# An antibody Fv against an archaeal OB domain

A tryptophan on a strand, with its broad aromatic ring, is the most distinctive residue of this site. The target is an OB domain-containing protein from Archaea, possibly just one domain of it, and the binder is an antibody Fv. All structures and binding effects here are computed, not measured in a laboratory.

Target: MRQSKSTHRAKKTQAYRQKVSELVADSPVHRIELVLLRVYPRRMVYSDQYVGPVAAACGRDETGIVGVVLWNEQIEKVKVGDVLRIESGWCRSRNGELVVSTGKNGTMQILHR

Starting design: VH: QVQLQQPGTDLVKPGASVKLSCKASGYNLILYLMHWVKQRPGQGLEWIGNILLRNGQVNQNEKFKNKATLTVDKSSSTAYMHLSSLTSEDSAVYYCAIYKDGNSYWGQGTTLTVSS VL: DIVMTQSQKFMSTSVGDRVSVTCKASQNVIAFLAWYQQKPGQSPKALIYSADDRASGVPDRFTGSGSGTDFTLTISDVQSEDLTEYFCEQMYGVVHTFGGGTKLEIK

Computed backbone of the complex, before any changes:
Amino acid sequence: MRQSKSTHRAKKTQAYRQKVSELVADSPVHRIELVLLRVYPRRMVYSDQYVGPVAAACGRDETGIVGVVLWNEQIEKVKVGDVLRIESGWCRSRNGELVVSTGKNGTMQILHR
Amino acid sequence: QVQLQQPGTDLVKPGASVKLSCKASGYNLILYLMHWVKQRPGQGLEWIGNILLRNGQVNQNEKFKNKATLTVDKSSSTAYMHLSSLTSEDSAVYYCAIYKDGNSYWGQGTTLTVSS
Amino acid sequence: DIVMTQSQKFMSTSVGDRVSVTCKASQNVIAFLAWYQQKPGQSPKALIYSADDRASGVPDRFTGSGSGTDFTLTISDVQSEDLTEYFCEQMYGVVHTFGGGTKLEIK
């Protein structure tokens, strides 16, 4: 198993990567990395906090599968199979299931296509 | 709607232990953290730790790691905090709280008095 | 641990005034900050989540602002029932921390 020696070159310790199995409802998601498995058709949402397109998706890591909510331009940037990183995001419960998104304060980047 | 029920008072002797309870009722709480907060008279709020109601996973302030033990009984939706080796510094109001759907829900607090 | 500092422990104000309570984090907490009101003998009551989102049922004279390390709770048109204590809480870290509190008093 390759351990900490290979990461010493950067001198910086990356933020801890949370796993799907560690997510809890109504809590921050500092950093999570997911393979997108499916992206569902977009729909328009009209709420007090957000007006615009939203797409449900699901992604996975080595510990499980979780719902993903994609907002606005995020929807067009992703493809099934992408590895996404969400930082400073949010986890919430929706119909008894956990979902992760950038929320209003987080970021998303595509690590691998 | 979330409701948290705590006993109002508890009186204990120095050196003893006590187990404080917080019974939760409401919709779909097993995915949420139950938080415990200490408030000494005339002082601010101090976060003790939390516990995930689903599986009993605990995160805890290191200051309290040798003082407080958090557990949950999922079947009764009741969280417990065991306080050991009580001193006068442990005399305080102890709250439980759940953050859900953009709101926080707090118990009314248990006033613990450790008297010599 | 992330230290939350409310530099003013007491603030004097009058009914009808505009007052601002400040809270400073020792580290970047993004916007994962809440404001609470606590009246004597009562549990804390949430006013603001996520730095600027008003909790349900809270009058619009309460507004939150700021991000990163510097946060402000502003009360416009202060009412007599607002003359009580206010705390901030960061919820960014695994370990949560509160500010020391700011008590609003009548001038």
């Amino acid at each position: 198993m390759r351990q900490s020696k290979s990461t010493h070159r950067a001198k910086k310790t990356q933020a801890y990567r949370q796993k799907v199995s560690e997510l809890v409802a109504d809590s921050p998601v500092h950093r999570i990395e997911l393979v997108l498995l499916r992206v569902y058709p977009r729909r328009m949402v009209y709420s007090d906090q957000y007006v615009g397109p939203v797409a449900a998706a699901c992604g996975r890591d080595e510990t499980g599968i979780v719902g993903v909510v994609l907002w606005n331009e995020q929807i067009e940037k992703v493809k099934v199979g992408d590895v996404l990183r969400i930082e400073s995001g949010w986890c919430r419960s929706r119909n008894g299931e956990l979902v992760v998104s950038t929320g209003k304060n987080g970021t998303m980047q595509i690590l691998h296509r | 709607q979330v409701q948290l029920q705590q006993p109002g008072t508890d009186l204990v002797k120095p050196g003893a232990s006590v187990k404080l309870s917080c019974k939760a009722s409401g919709y779909n709480l097993i995915l949420y953290l139950m938080h415990w907060v200490k408030q000494r008279p005339g002082q601010g709020l101090e976060w003790i730790g939390n516990i995930l109601l689903r599986n009993g996973q605990v995160n805890q302030n290191e200051k309290f790691k040798n003082k407080a033990t958090l557990t949950v009984d999922k079947s009764s939706s009741t969280a417990y905090m065991h306080l050991s080796s009580l001193t006068s510094e442990d005399s305080a109001v102890y709250y439980c709280a759940i953050y859900k759907d953009g709101n926080s829900y707090w118990g009314q607090g248990t006033t613990l008095t450790v008297s010599s | 641990d992330i230290v939350m500092t409310q530099s003013q422990k007491f603030m004097s104000t009058s009914v009808g005034d505009r007052v601002s309570v400040t809270c400073k984090a020792s580290q970047n907490v993004i916007a994962f900050l809440a404001w609470y009101q606590q009246k004597p003998g009562q549990s804390p009551k949430a006013l603001i989540y996520s730095a600027d989102d008003r909790a349900s049922g809270v009058p619009d004279r309460f507004t939150g602002s700021g991000s990163g390390t510097d946060f402000t709770l502003t009360i416009s048109d202060v009412q007599s029932e607002d003359l009580t204590e206010y705390f901030c809480e960061q919820m960014y870290g695994v370990v949560h921390t509160f500010g020391g509190g700011t008590k609003l008093e009548i001038k």

Numbering runs sequentially along each chain, without an antibody numbering scheme. Binder residues are marked VH or VL, and unmarked residues belong to the target. Each mutant is built on and compared with the current lead, at first the starting design.

## The Lys104 loop and the Ala25 loop

VL Ile30 rests against Asn105, and VL Ser50 grazes Lys104. Should we expect VL I30T/S50D to boost binding? No, a steep decline is predicted, and the mutant cannot be placed reliably. An aspartate near a lysine looks attractive, but VL Asp52 and Asp53 already form salt bridges with Lys104, so another acid may crowd like charges together.

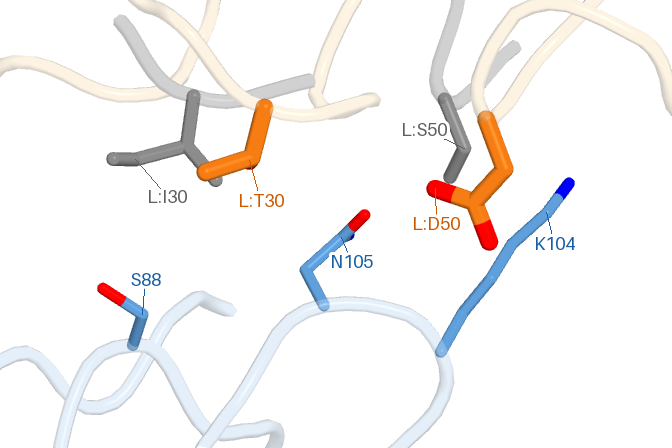
VL I30T/S50D near Ser88, Lys104 and Asn105, with old side chains gray, new ones orange and target residues blue. Dashes in these pictures mark polar contacts in a single prediction; a bond that most other predictions lack is treated as absent in the text.

VH Leu31 lies against Gly96 and Leu98 and makes a backbone-to-backbone hydrogen bond with Ala25. VH Leu52 contacts Val24, while VH Tyr99 brushes Asp26 and VL Ala31 brushes Asn105. Does VH L31F/L52K/Y99M with VL A31P strengthen the hold? No, predicted binding gets much weaker, with no dependable pose. A charge beside nonpolar Val24 is one suspect among several.

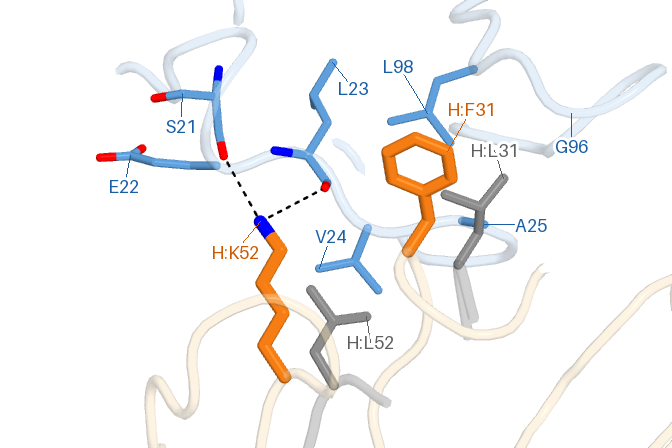
VH L31F/L52K beside Ser21 through Ala25, Gly96 and Leu98.

Judge VH L31E, which replaces only the leucine lying on Gly96 and Leu98: does predicted binding drop? Yes, it drops, and the pose becomes uncertain. Glutamate can still offer a backbone hydrogen bond, so the likely cost is a charged group where leucine fits a nonpolar patch.

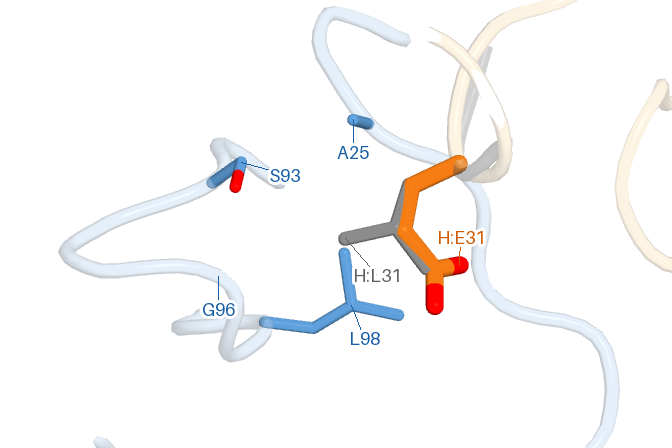
VH L31E, overlaid on the earlier pose, near Ala25, Gly96 and Leu98.

VL Phe32 sits against Pro28, Ser88 and Trp90, and VL Tyr92 contacts His30 and makes a backbone hydrogen bond to it. Does VL F32V/D53Y/Y92H with VH L31A, also changing the Lys104 and Leu98 contacts, weaken or strengthen the grip? It weakens it greatly in the prediction, leaving no trustworthy pose. Smaller side chains and a missing acid could each contribute.

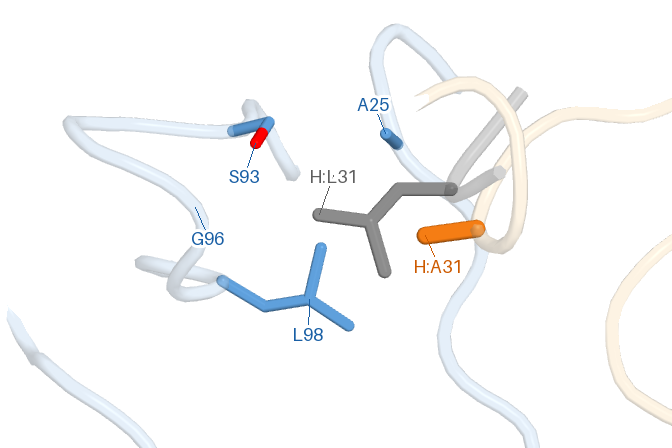
VH L31A near Ala25, Ser93, Gly96 and Leu98.

## Around Val24 and Asn105

VH Leu52 covers Val24, and VL Ala31 only just reaches Asn105. Is VH L52W with VL A31L bad news for binding? Yes, predicted binding suffers badly, and no clear pose emerges. Both side chains grow, so crowding is plausible at either position.

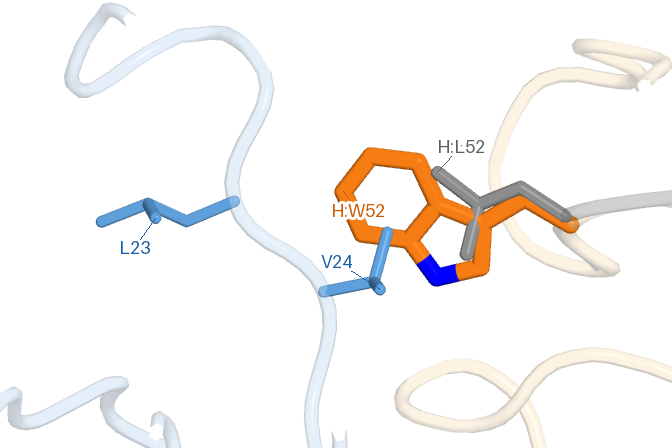
VH L52W, overlaid on the earlier pose, beside Leu23 and Val24.

VH Tyr32 leans on Ala25 and Asp26, and VH Arg54 skims Ser21 and Leu23. Does VH L31I/Y32R/R54Y with VL D53E, also altering the Leu98 and Lys104 partners, favor binding or disfavor it? The prediction strongly disfavors it and gives no firm pose. Even conservative swaps change shape or reach, but no single mutation can be blamed.

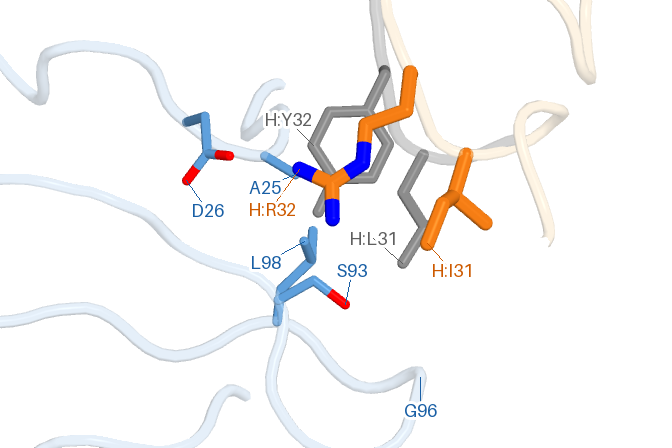
VH L31I/Y32R, overlaid on the earlier pose, near Ala25, Asp26 and Leu98.

Should we expect VL A31M, extending the alanine that grazes Asn105, to boost binding? No, expect a decline. The pose is too uncertain to show new contacts, though the longer side chain may fit poorly in this version of the interface.

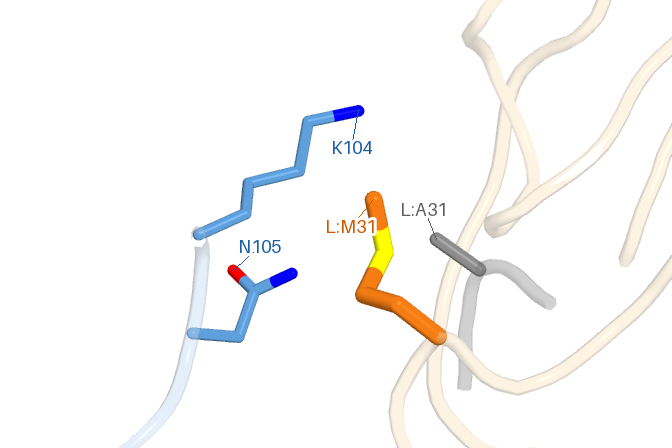
VL A31M beside Lys104 and Asn105.

VH Tyr99 and Lys100 both lightly touch Asp26. Does VH L31V/R54S/Y99Q/K100Y, which also shortens the residues facing Leu98 and Ser21, strengthen the hold? No, computed binding gets far weaker, without a settled pose. Losing positive charge near Asp26 may matter, as may valine's shorter reach.

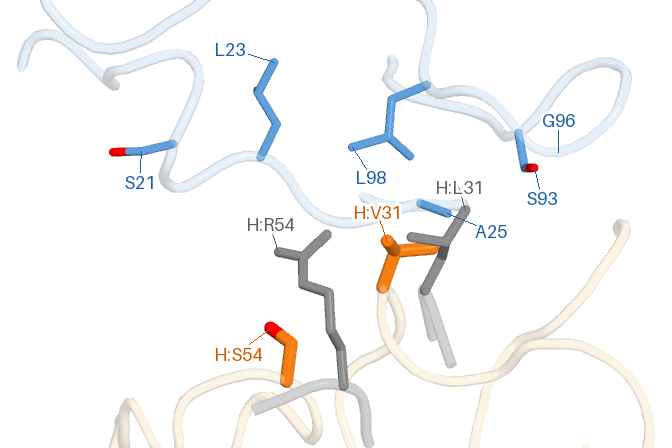
VH L31V/R54S near Ser21, Leu23, Ala25 and Leu98.

Judge VH L31Y/Y99S, replacing the leucine on Gly96 and Leu98 and the tyrosine brushing Asp26: does predicted binding drop? Yes, and the placement is again unreliable. Every mutant that replaces VH Leu31 has lost ground, suggesting that leucine's shape suits this patch, although only L31E tests the position alone.

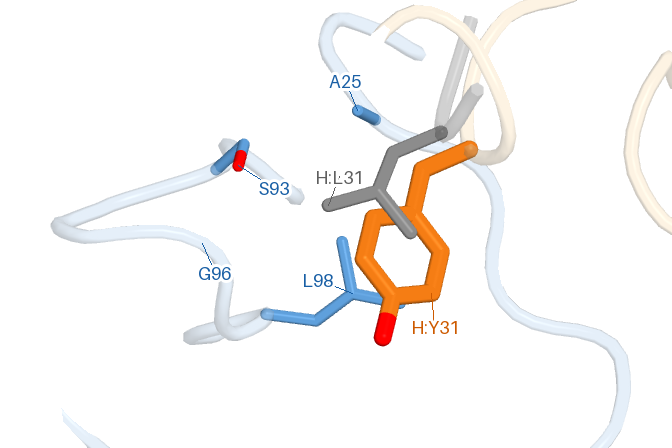
VH L31Y near Ala25, Ser93, Gly96 and Leu98.

## Asp26 and the edges of the site

VH Asp101 makes a backbone hydrogen bond to Asp26, despite their like charges. Does VH R54G/D101E with VL F32L/D53S, also changing residues that meet Ser21, Trp90 and Lys104, weaken or strengthen the grip? It weakens it sharply in the model, and no convincing pose remains. Removing the aromatic ring beside Trp90 or an acid beside Lys104 could be responsible.

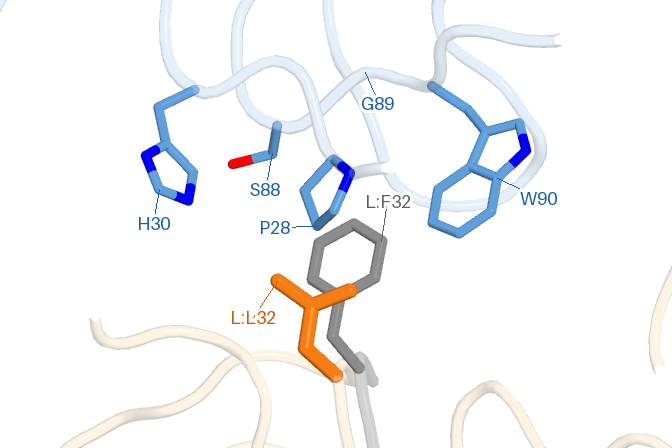
VL F32L, overlaid on the earlier pose, near Pro28, Ser88 and Trp90.

Is VH K100N/D101H, replacing the lysine that skims Asp26 and the aspartate bonded to it, bad news for binding? Yes, predicted binding suffers, and the pose is in doubt. Any relief of charge repulsion may be outweighed by a change in the loop's shape.

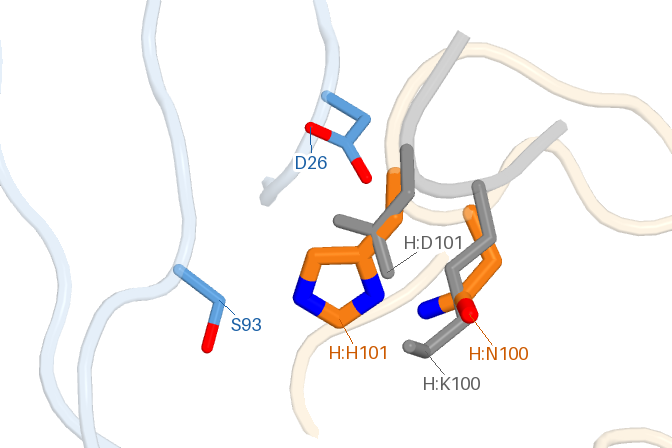
VH K100N/D101H near Asp26 and Ser93.

VH Tyr32 rests on Ala25 and Asp26, which VH Tyr99 only grazes. Does VH Y32H/Y99K favor binding or disfavor it? The prediction favors it, and this mutant becomes the current lead. The pose shifts, and VH His32 keeps the tyrosine's contacts while adding a hydrogen bond to Asp26. VH Lys99 makes only slight contact, but its charge may complement that acid, so either mutation could contribute.

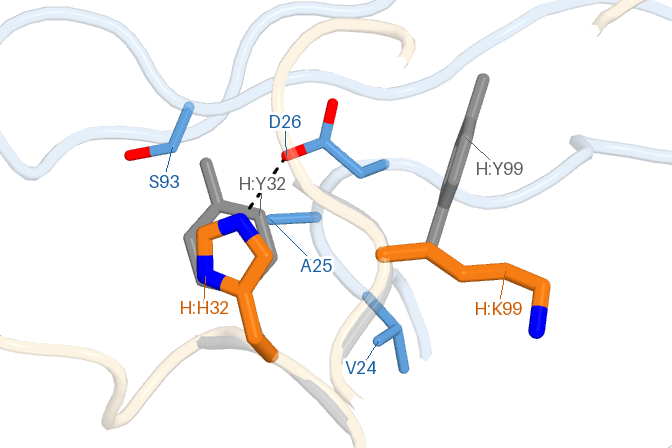
VH Y32H/Y99K near Ala25 and Asp26, with the old binder overlaid on the new pose.

Neither VH Asn59 nor VL Val94 has a steady target contact. Should we expect VH N59I with VL V94Q to boost binding? No, expect essentially no change, so neither is kept. In a shifted pose, VH Ile59 meets Ala10, and VL Gln94 lies against Tyr16 and hydrogen-bonds to it. These contacts outside the main site apparently bring no net benefit.

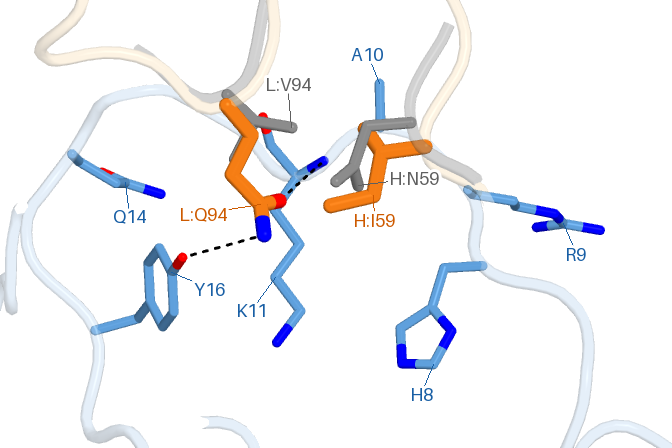
VL V94Q and VH N59I near Ala10, Gln14 and Tyr16.

VH Ile51 has no lasting target contact, while VH Asp101 still bonds to Asp26. Does VH I51V/D101N strengthen the hold? No, predicted binding gets weaker. VH Asn101 keeps the backbone hydrogen bond and removes the like-charge pairing, and VH Val51 stays clear of the target. The contacts do not explain the decline.

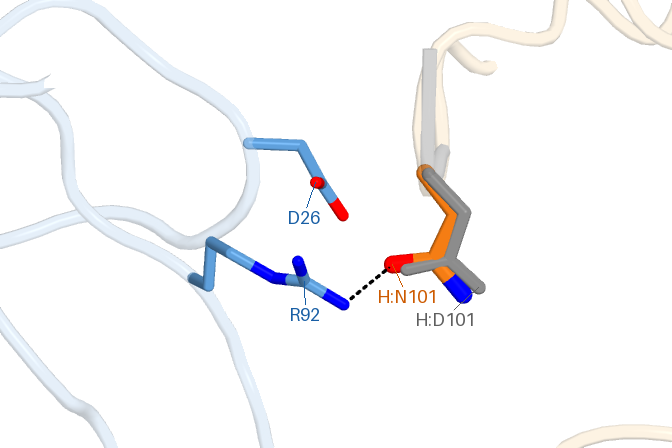
VH D101N near Asp26 and Arg92.

## Trp90, His30 and the Val20 helix

In the current lead, VH Leu33 contacts Val24 and VL Ala31 contacts Asn105, while VH Lys99 brushes Asp26 and VL Met91 brushes Pro28. Judge VH L33D/K99H with VL A31M/M91F: does predicted binding drop? No, it climbs, and all these mutations enter the current lead.

VL Phe91 now presses against Pro28 and Trp90, ring-shaped partners that suit an aromatic side chain. VH Asp33 and VL Met31 keep their predecessors' contacts, and VH His99 grazes Ala25 and Asp26. As the pose shifts, VH Leu31 gains contact with Gly96 and Glu97, and VH Arg54 bonds to the Val20 backbone. The phenylalanine is a plausible cause but is not tested alone. VL A31M was unfavorable by itself, so it may depend on context or simply be carried along.

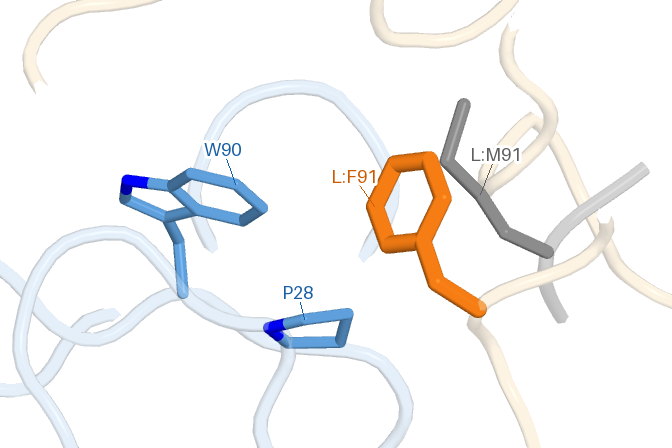
VL M91F beside Pro28 and Trp90.

VH His99 lightly touches Ala25 and Asp26, and VL Ser50 just reaches Trp90. Does VH H99Y with VL S50F weaken or strengthen the grip? It weakens it greatly in the prediction. Both new rings contact Trp90, VH Tyr99 also meets Asp26, and the pose shifts. The extra bulk may push the binder out of a better fit.

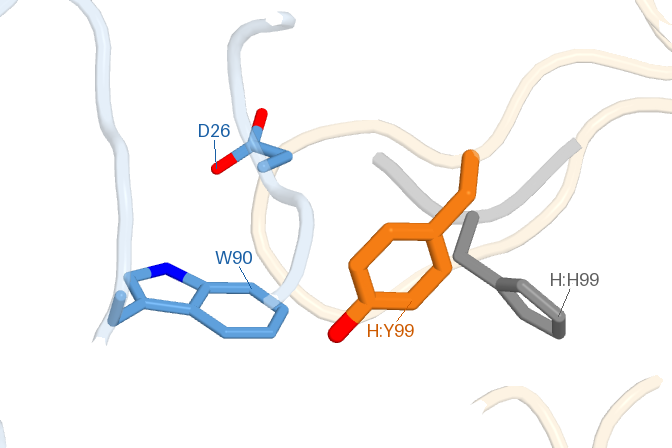
VH H99Y beside Asp26 and Trp90.

VH Arg54 hydrogen-bonds to the backbone of Val20, Ser21 and Leu23. Is VH R54I bad news for binding? Yes, predicted binding suffers. VH Ile54 finds no steady contact, the pose moves, and VH Leu31 loses Gly96. Arginine's long reach and hydrogen-bond donors probably suit the backbone carbonyls at this helix end, which isoleucine cannot bond to.

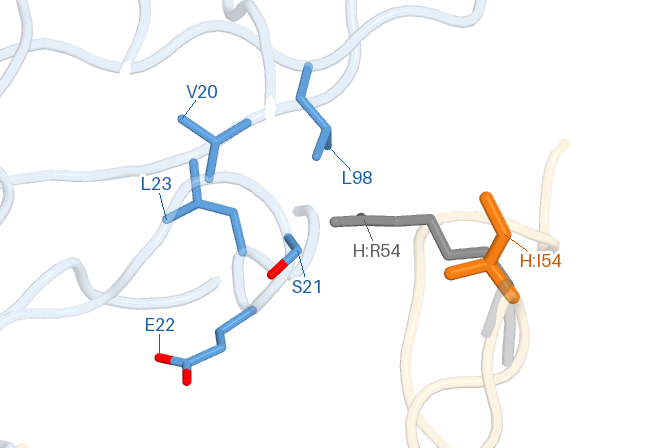
VH R54I near Val20, Ser21, Glu22 and Leu23.

VL Tyr92 lies against His30 and hydrogen-bonds to it. Does VL Y92W favor binding or disfavor it? The prediction favors it, and it becomes the current lead. VL Trp92 spans Pro28, His30 and Ser88, with a backbone hydrogen bond to His30. Its larger ring probably covers this surface better, even though VL Phe32 gives up Ser88.

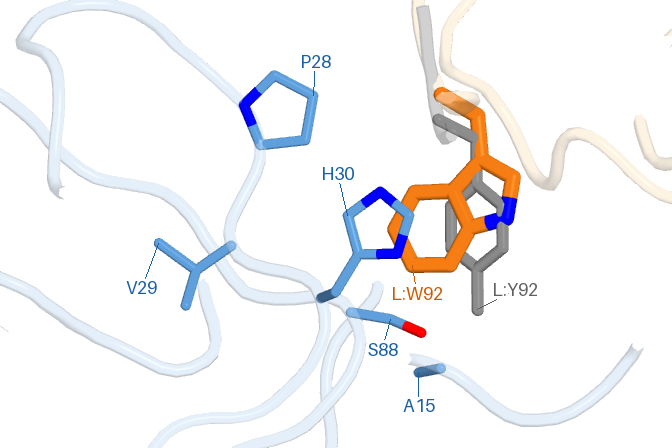
VL Y92W near Pro28, His30 and Ser88.

## The whole interface

That mutant is the best overall, with far better predicted binding than the start and a confidently modeled interface. It carries VH Y32H/L33D/Y99H and VL A31M/M91F/Y92W.

Final design: VH: QVQLQQPGTDLVKPGASVKLSCKASGYNLILHDMHWVKQRPGQGLEWIGNILLRNGQVNQNEKFKNKATLTVDKSSSTAYMHLSSLTSEDSAVYYCAIHKDGNSYWGQGTTLTVSS VL: DIVMTQSQKFMSTSVGDRVSVTCKASQNVIMFLAWYQQKPGQSPKALIYSADDRASGVPDRFTGSGSGTDFTLTISDVQSEDLTEYFCEQFWGVVHTFGGGTKLEIK

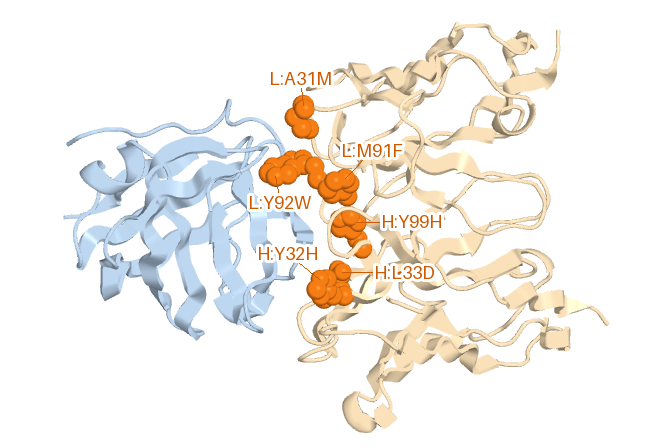
The final complex, with the target pale blue, the binder pale orange and side chains that differ from the start as orange spheres.

The predictions favor aromatic side chains over the target's strands: VL Phe32 and Phe91 against Pro28 and Trp90, and VL Trp92 across Pro28, His30 and Ser88. They favor VH Leu31 against Gly96, Glu97 and Leu98, and a long hydrogen-bond donor, VH Arg54, at the backbone of Val20, Ser21 and Leu23. Single mutations support the choices at VL 92, VH 31 and VH 54 most directly.

On less direct evidence, they favor VH His32 as a hydrogen-bond partner for Asp26, with VH His99 alongside and VH Asp101 retained despite its charge. VH Leu52 supplies nonpolar contact with Val24, and VL Asp52 supplies an acid for Lys104.

The predictions argue against a negative charge at VH 31, a nonpolar replacement for VH Arg54, and adding rings at VH 99 and VL 50 together. Extra contact is worth having only when the rest of the interface still fits.